Researcher: How does a nanobody grip a mostly helical surface where oily and aromatic side chains sit among polar ones? It has to cover the former without stranding the latter away from water. Our target is a tRNA methyltransferase from Bacillaceae, possibly just one domain of it.

Target: MNLIKSVINNKINNITADELMKYAQQYSISLTNNEAVNIAGVLKGKKYDVFNDSERSVIIREISKIAGVKTAKEVNRLFLNLTRFG

Starting nanobody: QVQLQESGGGLVQAGGSLRLSCATSTHLANLFAVAWFRQAPGKEREFVAVLHLFVDRTDYANSVKNRFTISRDNAKNTVYLQMNSLKPEDTAVYYCAAVPRVVGGRRPEDYDNWGQGTQVTVSS

In silico complex, binder last:
């Protein structure tokens, strides 16, 4: 469990714009390439823990500022599926 | 719940190859992990391989490393297990399992949904 959480966090904190576009397509999330570049820039070099509710909320707010509320909600749903449901 | 159906099992000579398929009733994007387990007669179900779909990471039991490869086809909602250099010790019923939440992936209790299993028999 903890190892895979660390892998997920590392992926998110080092994600590239190209990877973001790939995930957006895979998960049917609306995202432009320019928005992906900006989101990747906000996440680069951070140590966010997406399994921490407060830190995840910070990420979602940053995405909302860049790509809008609809996209942010779609990303939040993905994160919640990854972290809470089962 | 997610429905899983395995196929591709059969009888094969030692040294041979088989490819197992696990078809899911949902888009693979809805799943976090899909794994293969196997159970030989009189033994407990044991981990074979897992694909963590979100991070695209694979993990294998030591006994199958470098012989087995887990992969996926998103368009077909299918996960595969390519089994090469098969040994009589690989004889078992092979099960696929899936879960939509973050798990380590190596334990049977990590998984909510299981297929019916497909028999693989490796003759000497």
């Amino acid at each position: 469990m903890n190892l895979i959480k660390s892998v997920i966090n590392n992926k998110i904190n080092n994600i590239t714009a190209d990877e973001l576009m790939k995930y957006a397509q895979q998960y049917s999330i609306s995202l432009t390439n320019n928005e992906a570049v900006n989101i990747a820039g906000v996440l680069k070099g951070k140590k966010y823990d997406v399994f921490n509710d407060s830190e995840r909320s910070v990420i979602i707010r940053e995405i909302s500022k860049i790509a809008g509320v609809k996209t942010a909600k779609e990303v939040n749903r993905l994160f919640l599926n990854l972290t809470r449901f089962g | 719940q997610v429905q899983l159906q395995e196929s591709g099992g059969g009888l094969v000579q030692a040294g041979g190859s088989l490819r197992l398929s696990c078809a899911t009733s949902t888009h693979l994007a809805n799943l976090f992990a899909v794994a293969w387990f196997r159970q030989a007669p009189g033994k407990e179900r044991e981990f074979v391989a897992v694909l963590h779909l979100f991070v695209d990471r694979t993990d294998y039991a030591n006994s199958v490393k470098n012989r087995f490869t887990i992969s996926r086809d998103n368009a077909k909602n299918t996960v595969y297990l390519q089994m090469n250099s098969l040994k009589p010790e690989d004889t078992a019923v092979y099960y696929c399992a899936a879960v939509p939440r973050v798990v380590g992936g190596r334990r049977p209790e990590d998984y909510d949904n299981w297929g019916q299993g497909t028999q693989v028999t490796v003759s000497s």

Modeller: Every structure and outcome here comes from computation, with nothing measured experimentally. Numbering runs sequentially along each chain, without an antibody scheme. Each candidate is compared with the parent, the best design up to then.

Researcher: Take H52T with R101F. In CDR2, H52 rests on target I4; in CDR3, R101 lies against target F85.

Modeller: Predicted affinity is lower, so the parent stays. No reliable pose emerges, leaving it unclear whether the lost ring or the lost charge matters.

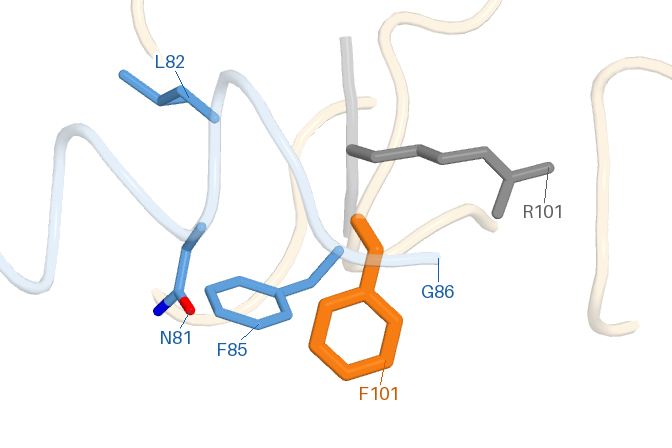
R101F overlaid on the parent's pose near target L82 and F85, with the old side chain gray, the new orange and target residues blue. These views use one predicted model apiece and draw its polar contacts as dashes; only those that persist from model to model count as bonds in the text.

Researcher: What about R101H with P100S, where the CDR3 proline just grazes target N81?

Modeller: The pair comes out behind in the prediction, with no dependable placement. Removing proline may loosen the loop, but neither substitution is isolated.

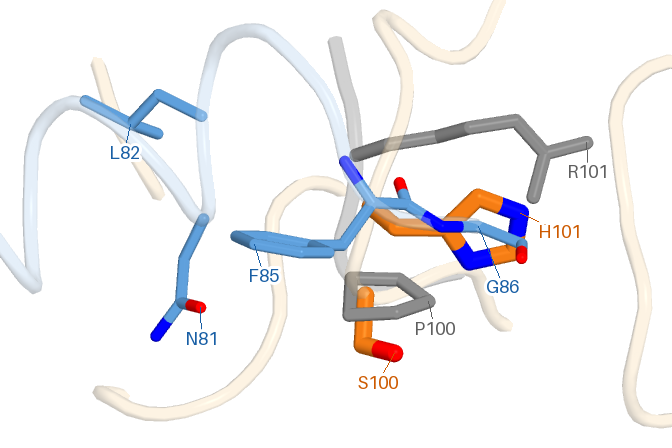
R101H and P100S overlaid on the parent's pose, beside target N81 and F85.

Researcher: And L53W with V103S? L53 in CDR2 has no lasting contact, while V103 in CDR3 brushes target M1 and I4.

Modeller: They are predicted to diminish binding. The pose is uncertain, and the sparse original contacts don't explain the loss.

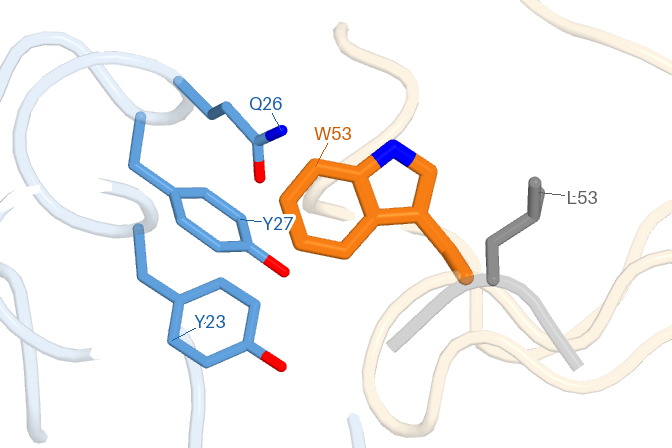
L53W with target Y23, Q26 and Y27.

Researcher: Consider F32I with F54I. F32 in CDR1 touches target I4, I8 and L82. F54 in CDR2 sits among target I8, I12, Y23, Y27 and L82, its backbone hydrogen-bonded to Y23.

Modeller: Predicted affinity falls, and the complex has no trustworthy pose. Isoleucine stays hydrophobic, but may not fill the space a flat ring covers.

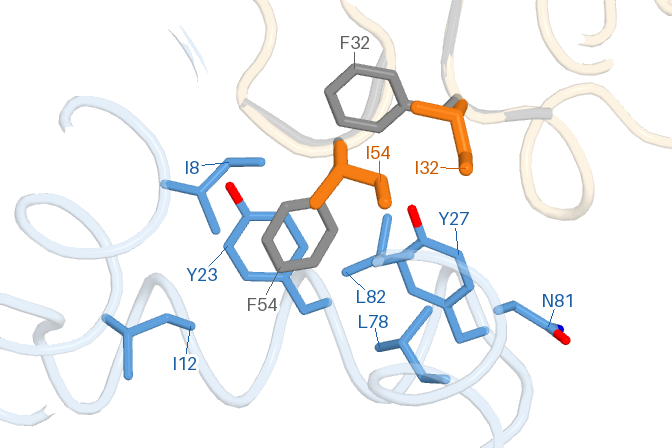
F32I and F54I overlaid on the parent's pose, among target I8, Y23, Y27 and L82.

Researcher: How does R57L fare with R101H? R57 in CDR2 lies on target V7, and R101 on target F85.

Modeller: This candidate comes out ahead in the prediction and becomes the parent. L57 only skims target I4 and V7, while H101 contacts target R84 and G86 and hydrogen-bonds to the R84 backbone. Shedding two positive charges may suit a site bearing K5 and R84, though R101H was also in a losing pair.

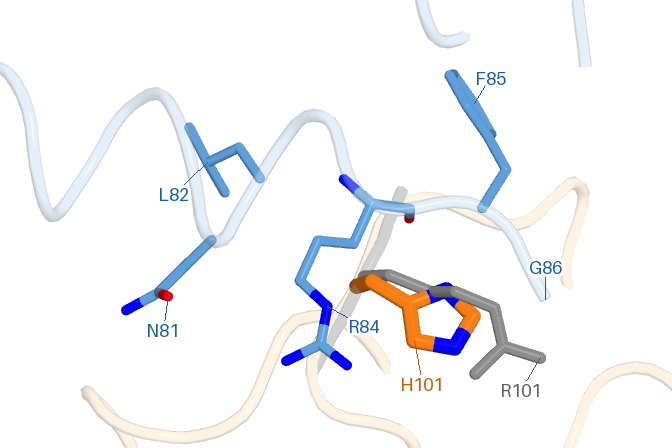
R101H beside target R84, F85 and G86.

Researcher: Suppose F54N removes the ring from that hydrophobic cluster, and G104Y replaces a CDR3 glycine that grazes target M1.

Modeller: Predicted affinity is much lower, without a credible pose. A small polar amide probably covers the cluster poorly, and tyrosine could also crowd CDR3.

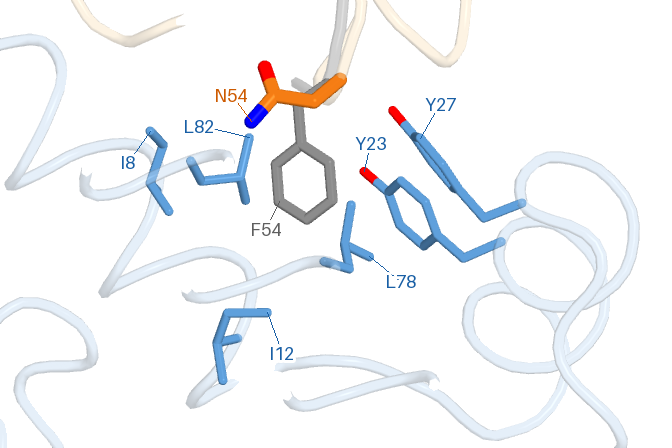
F54N overlaid on the parent's pose, amid target I8, I12, Y23 and Y27.

Researcher: What of L57V with V103H? L57 lightly touches target I4 and V7, and V103 target M1 and I4.

Modeller: The prediction puts them far behind and offers no firm pose. Such faint contacts don't account for so large a drop.

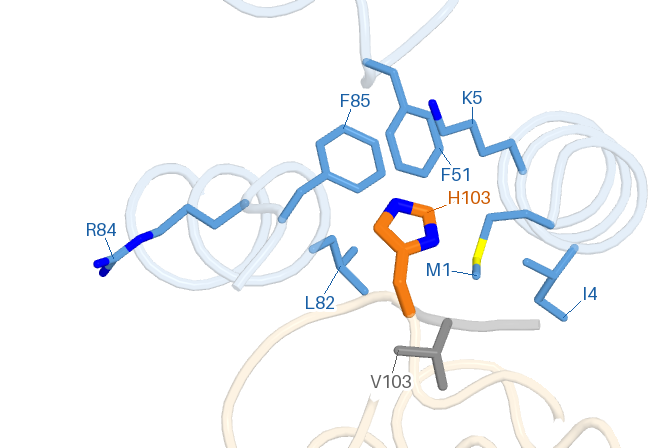
V103H near target M1, I4 and K5.

Researcher: Take V102T with V103S. In CDR3, V102 nestles against target I8, F51 and L82, next to the lightly engaged V103.

Modeller: These are predicted to diminish binding sharply, and placement is unresolved. Threonine keeps valine's shape but brings a hydroxyl, plausibly costly among oily neighbours.

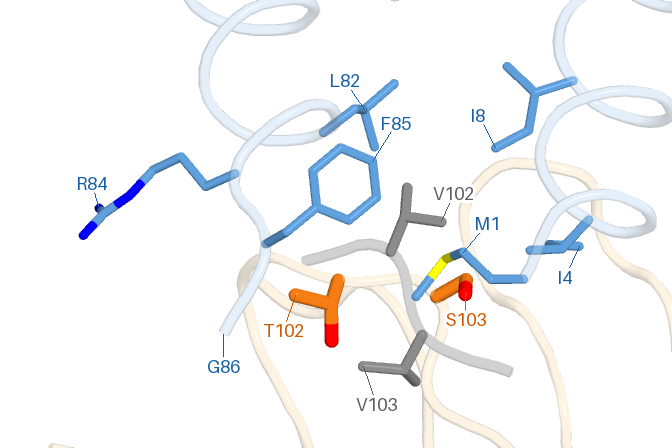
V102T and V103S overlaid on the parent's pose, near target I4, I8 and L82.

Researcher: And V55D with V102D? V55 in CDR2 covers target V7 and I8, while V102 has the contacts just described.

Modeller: Predicted affinity drops steeply, with no convincing pose. Either carboxylate would probably give up water for hydrocarbon that cannot compensate it.

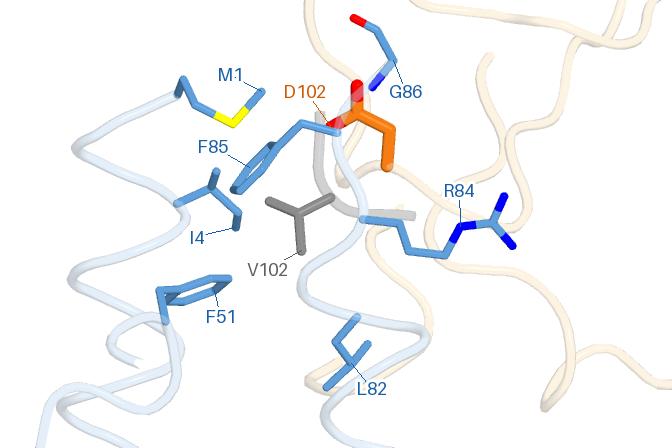
V102D overlaid on the parent's pose, near target I4, F51 and L82.

Researcher: How about F32L with L57G? F32 meets target I4, I8 and L82, and L57 skims target I4 and V7.

Modeller: The candidate lands far behind in the prediction, lacking a reliable pose. Glycine may make CDR2 too flexible, or leucine may fit badly at 32.

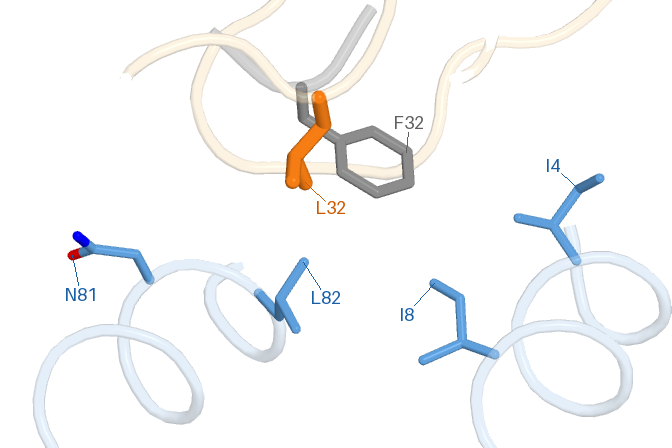
F32L with target I4, I8 and L82.

Researcher: Consider V102I with G104K, where V102 touches target I8, F51 and L82, and G104 brushes target M1.

Modeller: Predicted affinity is lower. I102 keeps those partners, K104 finds no stable one, and binder F54 loses target I12. The extra bulk gains no new partner, and added positive charge may be unwelcome.

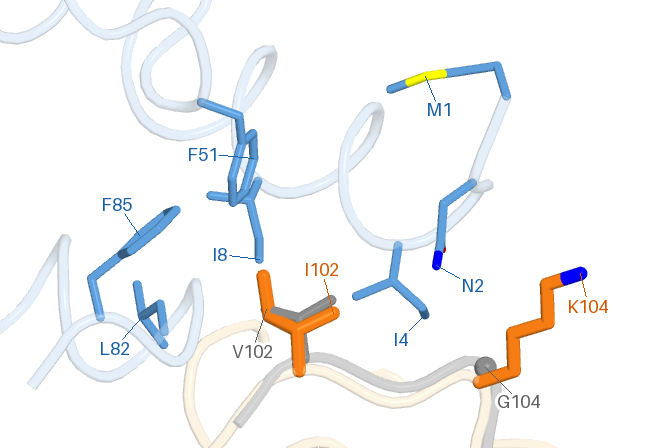
V102I and G104K near target M1, I8, F51 and L82.

Researcher: What does A29T do alongside G104D? A29 in CDR1 leans on target Y27, and G104 is still by target M1.

Modeller: They are predicted to boost binding, and both enter the parent. T29 reaches target Q26 as well as Y27, while D104 grazes target N2. Broader CDR1 contact or a more negative charge could be responsible. Binder F54 loses target I12 here too, so that contact seems dispensable.

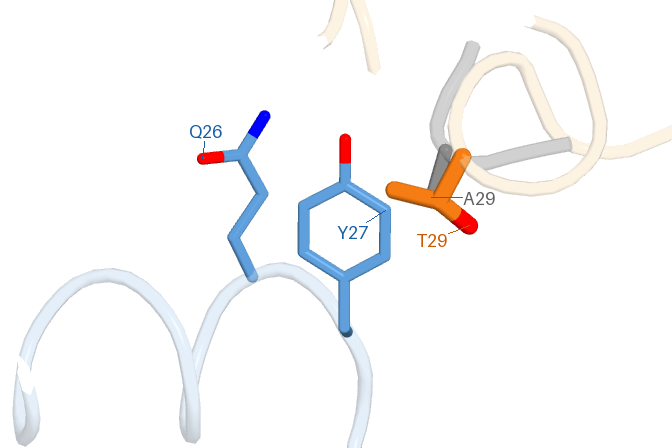
A29T beside target Q26 and Y27.

Researcher: Take F54G with P100R. F54 now touches target I8, Y23, Y27, L78 and L82, and P100 grazes target N81.

Modeller: Predicted affinity is far lower, and no pose is dependable. Glycine could still make the backbone hydrogen bond, so the missing ring is a likelier cause, perhaps compounded by arginine.

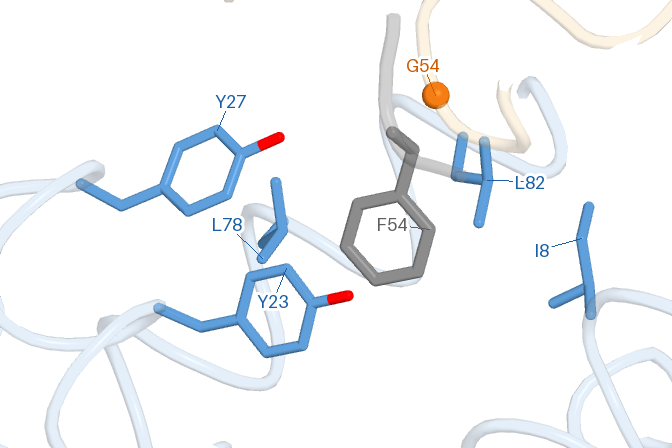
F54G among target I8, Y23, Y27, L78 and L82.

Researcher: And L53I with P100S? L53 now brushes target Y27, and P100 target N81.

Modeller: That pair comes out behind in the prediction. I53 has no persistent contact, and S100 skims target N81 and R84. These small shifts leave the loss unexplained.

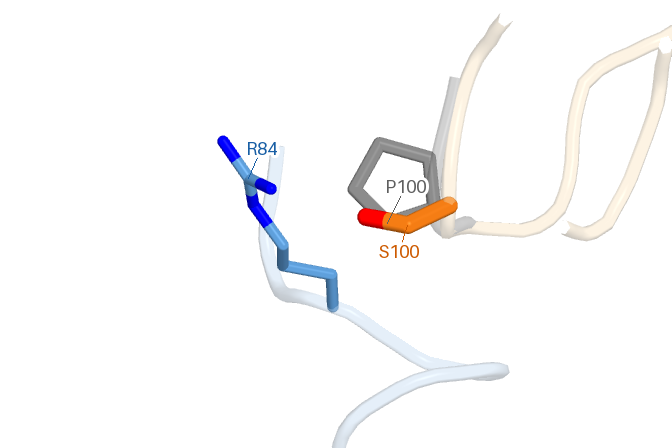
P100S near target R84.

Researcher: What if P100S accompanies F32V? The proline is by target N81, and F32 on target I4, I8 and L82.

Modeller: Predicted affinity is much higher, making this the new parent. V32 touches only target L82, and S100 still grazes target N81. Contacts alone don't explain the gain; a smaller residue may let the loops settle closer. P100S lost with other partners, which points toward valine without isolating it.

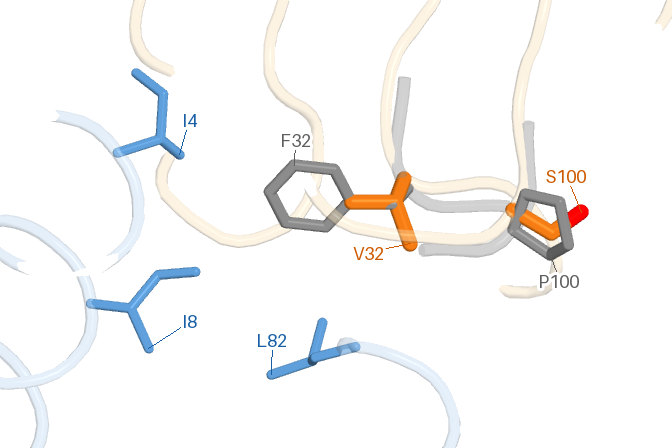
F32V and P100S with target I4, I8 and L82.

Researcher: Consider H101R with V103S. H101 rests on target R84, and V103 skims target N2 and I4.

Modeller: They are predicted to diminish binding. Both positions keep their partners and binder D104 gains a hydrogen bond to target N2, but binder V102 loses its backbone hydrogen bond to target L82. That loss, or arginine facing arginine, may outweigh the gain.

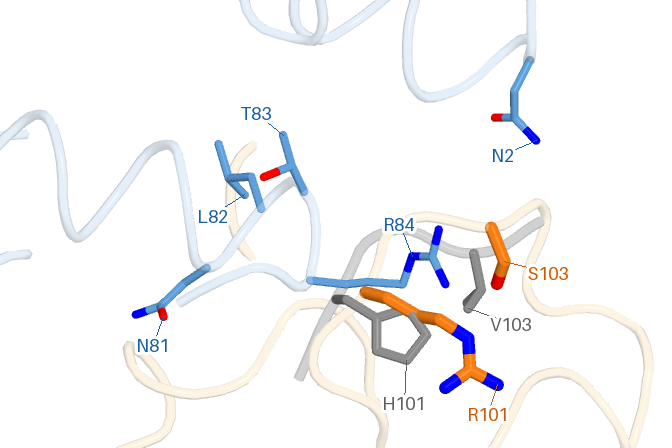
H101R and V103S near target N2, L82 and R84.

Researcher: How about V32W with L53P? V32 touches target L82, and L53 brushes target Y27.

Modeller: The prediction places them far behind, with no credible pose. Tryptophan may be too bulky, and proline could distort CDR2 right beside F54.

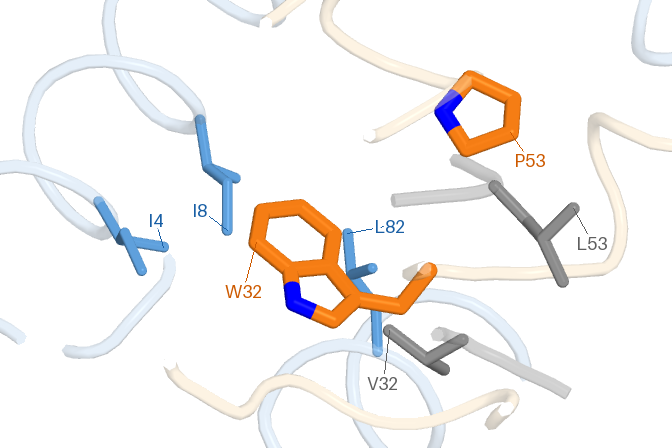
V32W with target I4, I8 and L82.

Researcher: And H101Y with V102P? H101 lies on target R84. V102 meets target I4, F51 and L82, pairing backbones with L82.

Modeller: Predicted affinity is lower. Y101 contacts target R84 and G86, P102 contacts target I8, F51 and L82, and binder S100 hydrogen-bonds to target R84. However, the backbone pairing disappears, plausibly because proline has no amide hydrogen, and binder V32 leaves target L82.

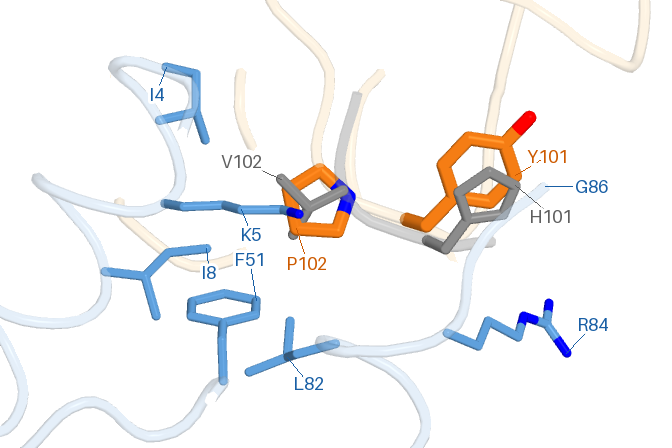
H101Y and V102P near target I8, F51, L82 and R84.

Researcher: What of H52Q with F54L? H52 rests on target I4, and F54 spans target I8, I12, Y23, Y27, L78 and L82.

Modeller: They are predicted to diminish binding greatly. Q52 retains target I4. L54 keeps the backbone hydrogen bond to target Y23, but its packing shrinks to target Y27 and L82. Binder V102 gains target I8, while V32 loses target L82. Leucine seems too small to bridge the cluster.

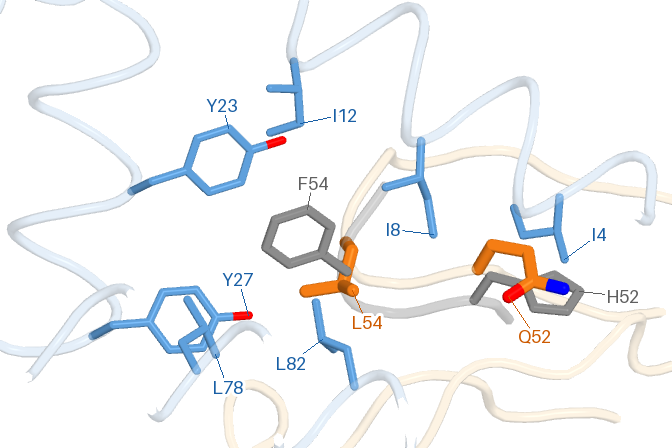
H52Q and F54L among target I4, I8, Y23, Y27 and L82.

Researcher: Which design is best overall?

Modeller: The one carrying A29T, F32V, R57L, P100S, R101H and G104D. Its predicted affinity is far higher than the starting design's, and its interface is confidently modelled.

Final nanobody: QVQLQESGGGLVQAGGSLRLSCATSTHLTNLVAVAWFRQAPGKEREFVAVLHLFVDLTDYANSVKNRFTISRDNAKNTVYLQMNSLKPEDTAVYYCAAVSHVVDGRRPEDYDNWGQGTQVTVSS

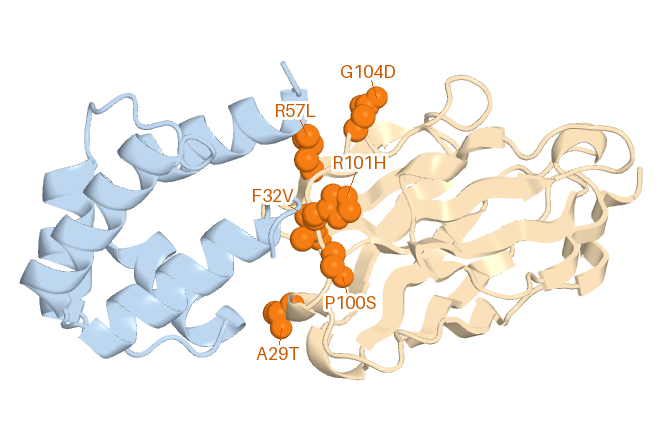
The final complex, with the target pale blue, the binder pale orange and side chains changed from the start as orange spheres.

Researcher: So what does this target want from a binder?

Modeller: The predictions favor a hydrophobic core: phenylalanine at binder position 54 across target I8, Y23, Y27, L78 and L82, valine at 55 on target V7 and I8, and valine at 102 against target I4, F51 and L82. Backbone hydrogen bonds from 54 to target Y23 and from 102 to target L82 help seat it. Around that, they favor valine at 32, threonine at 29 by target Q26 and Y27, and histidines at 52 and 101 on target I4 and R84 respectively.

They disfavor shrinking 54, polar groups at 55 or 102, proline at 102, and added positive charge in CDR3. Since substitutions always came in pairs, each preference remains an inference.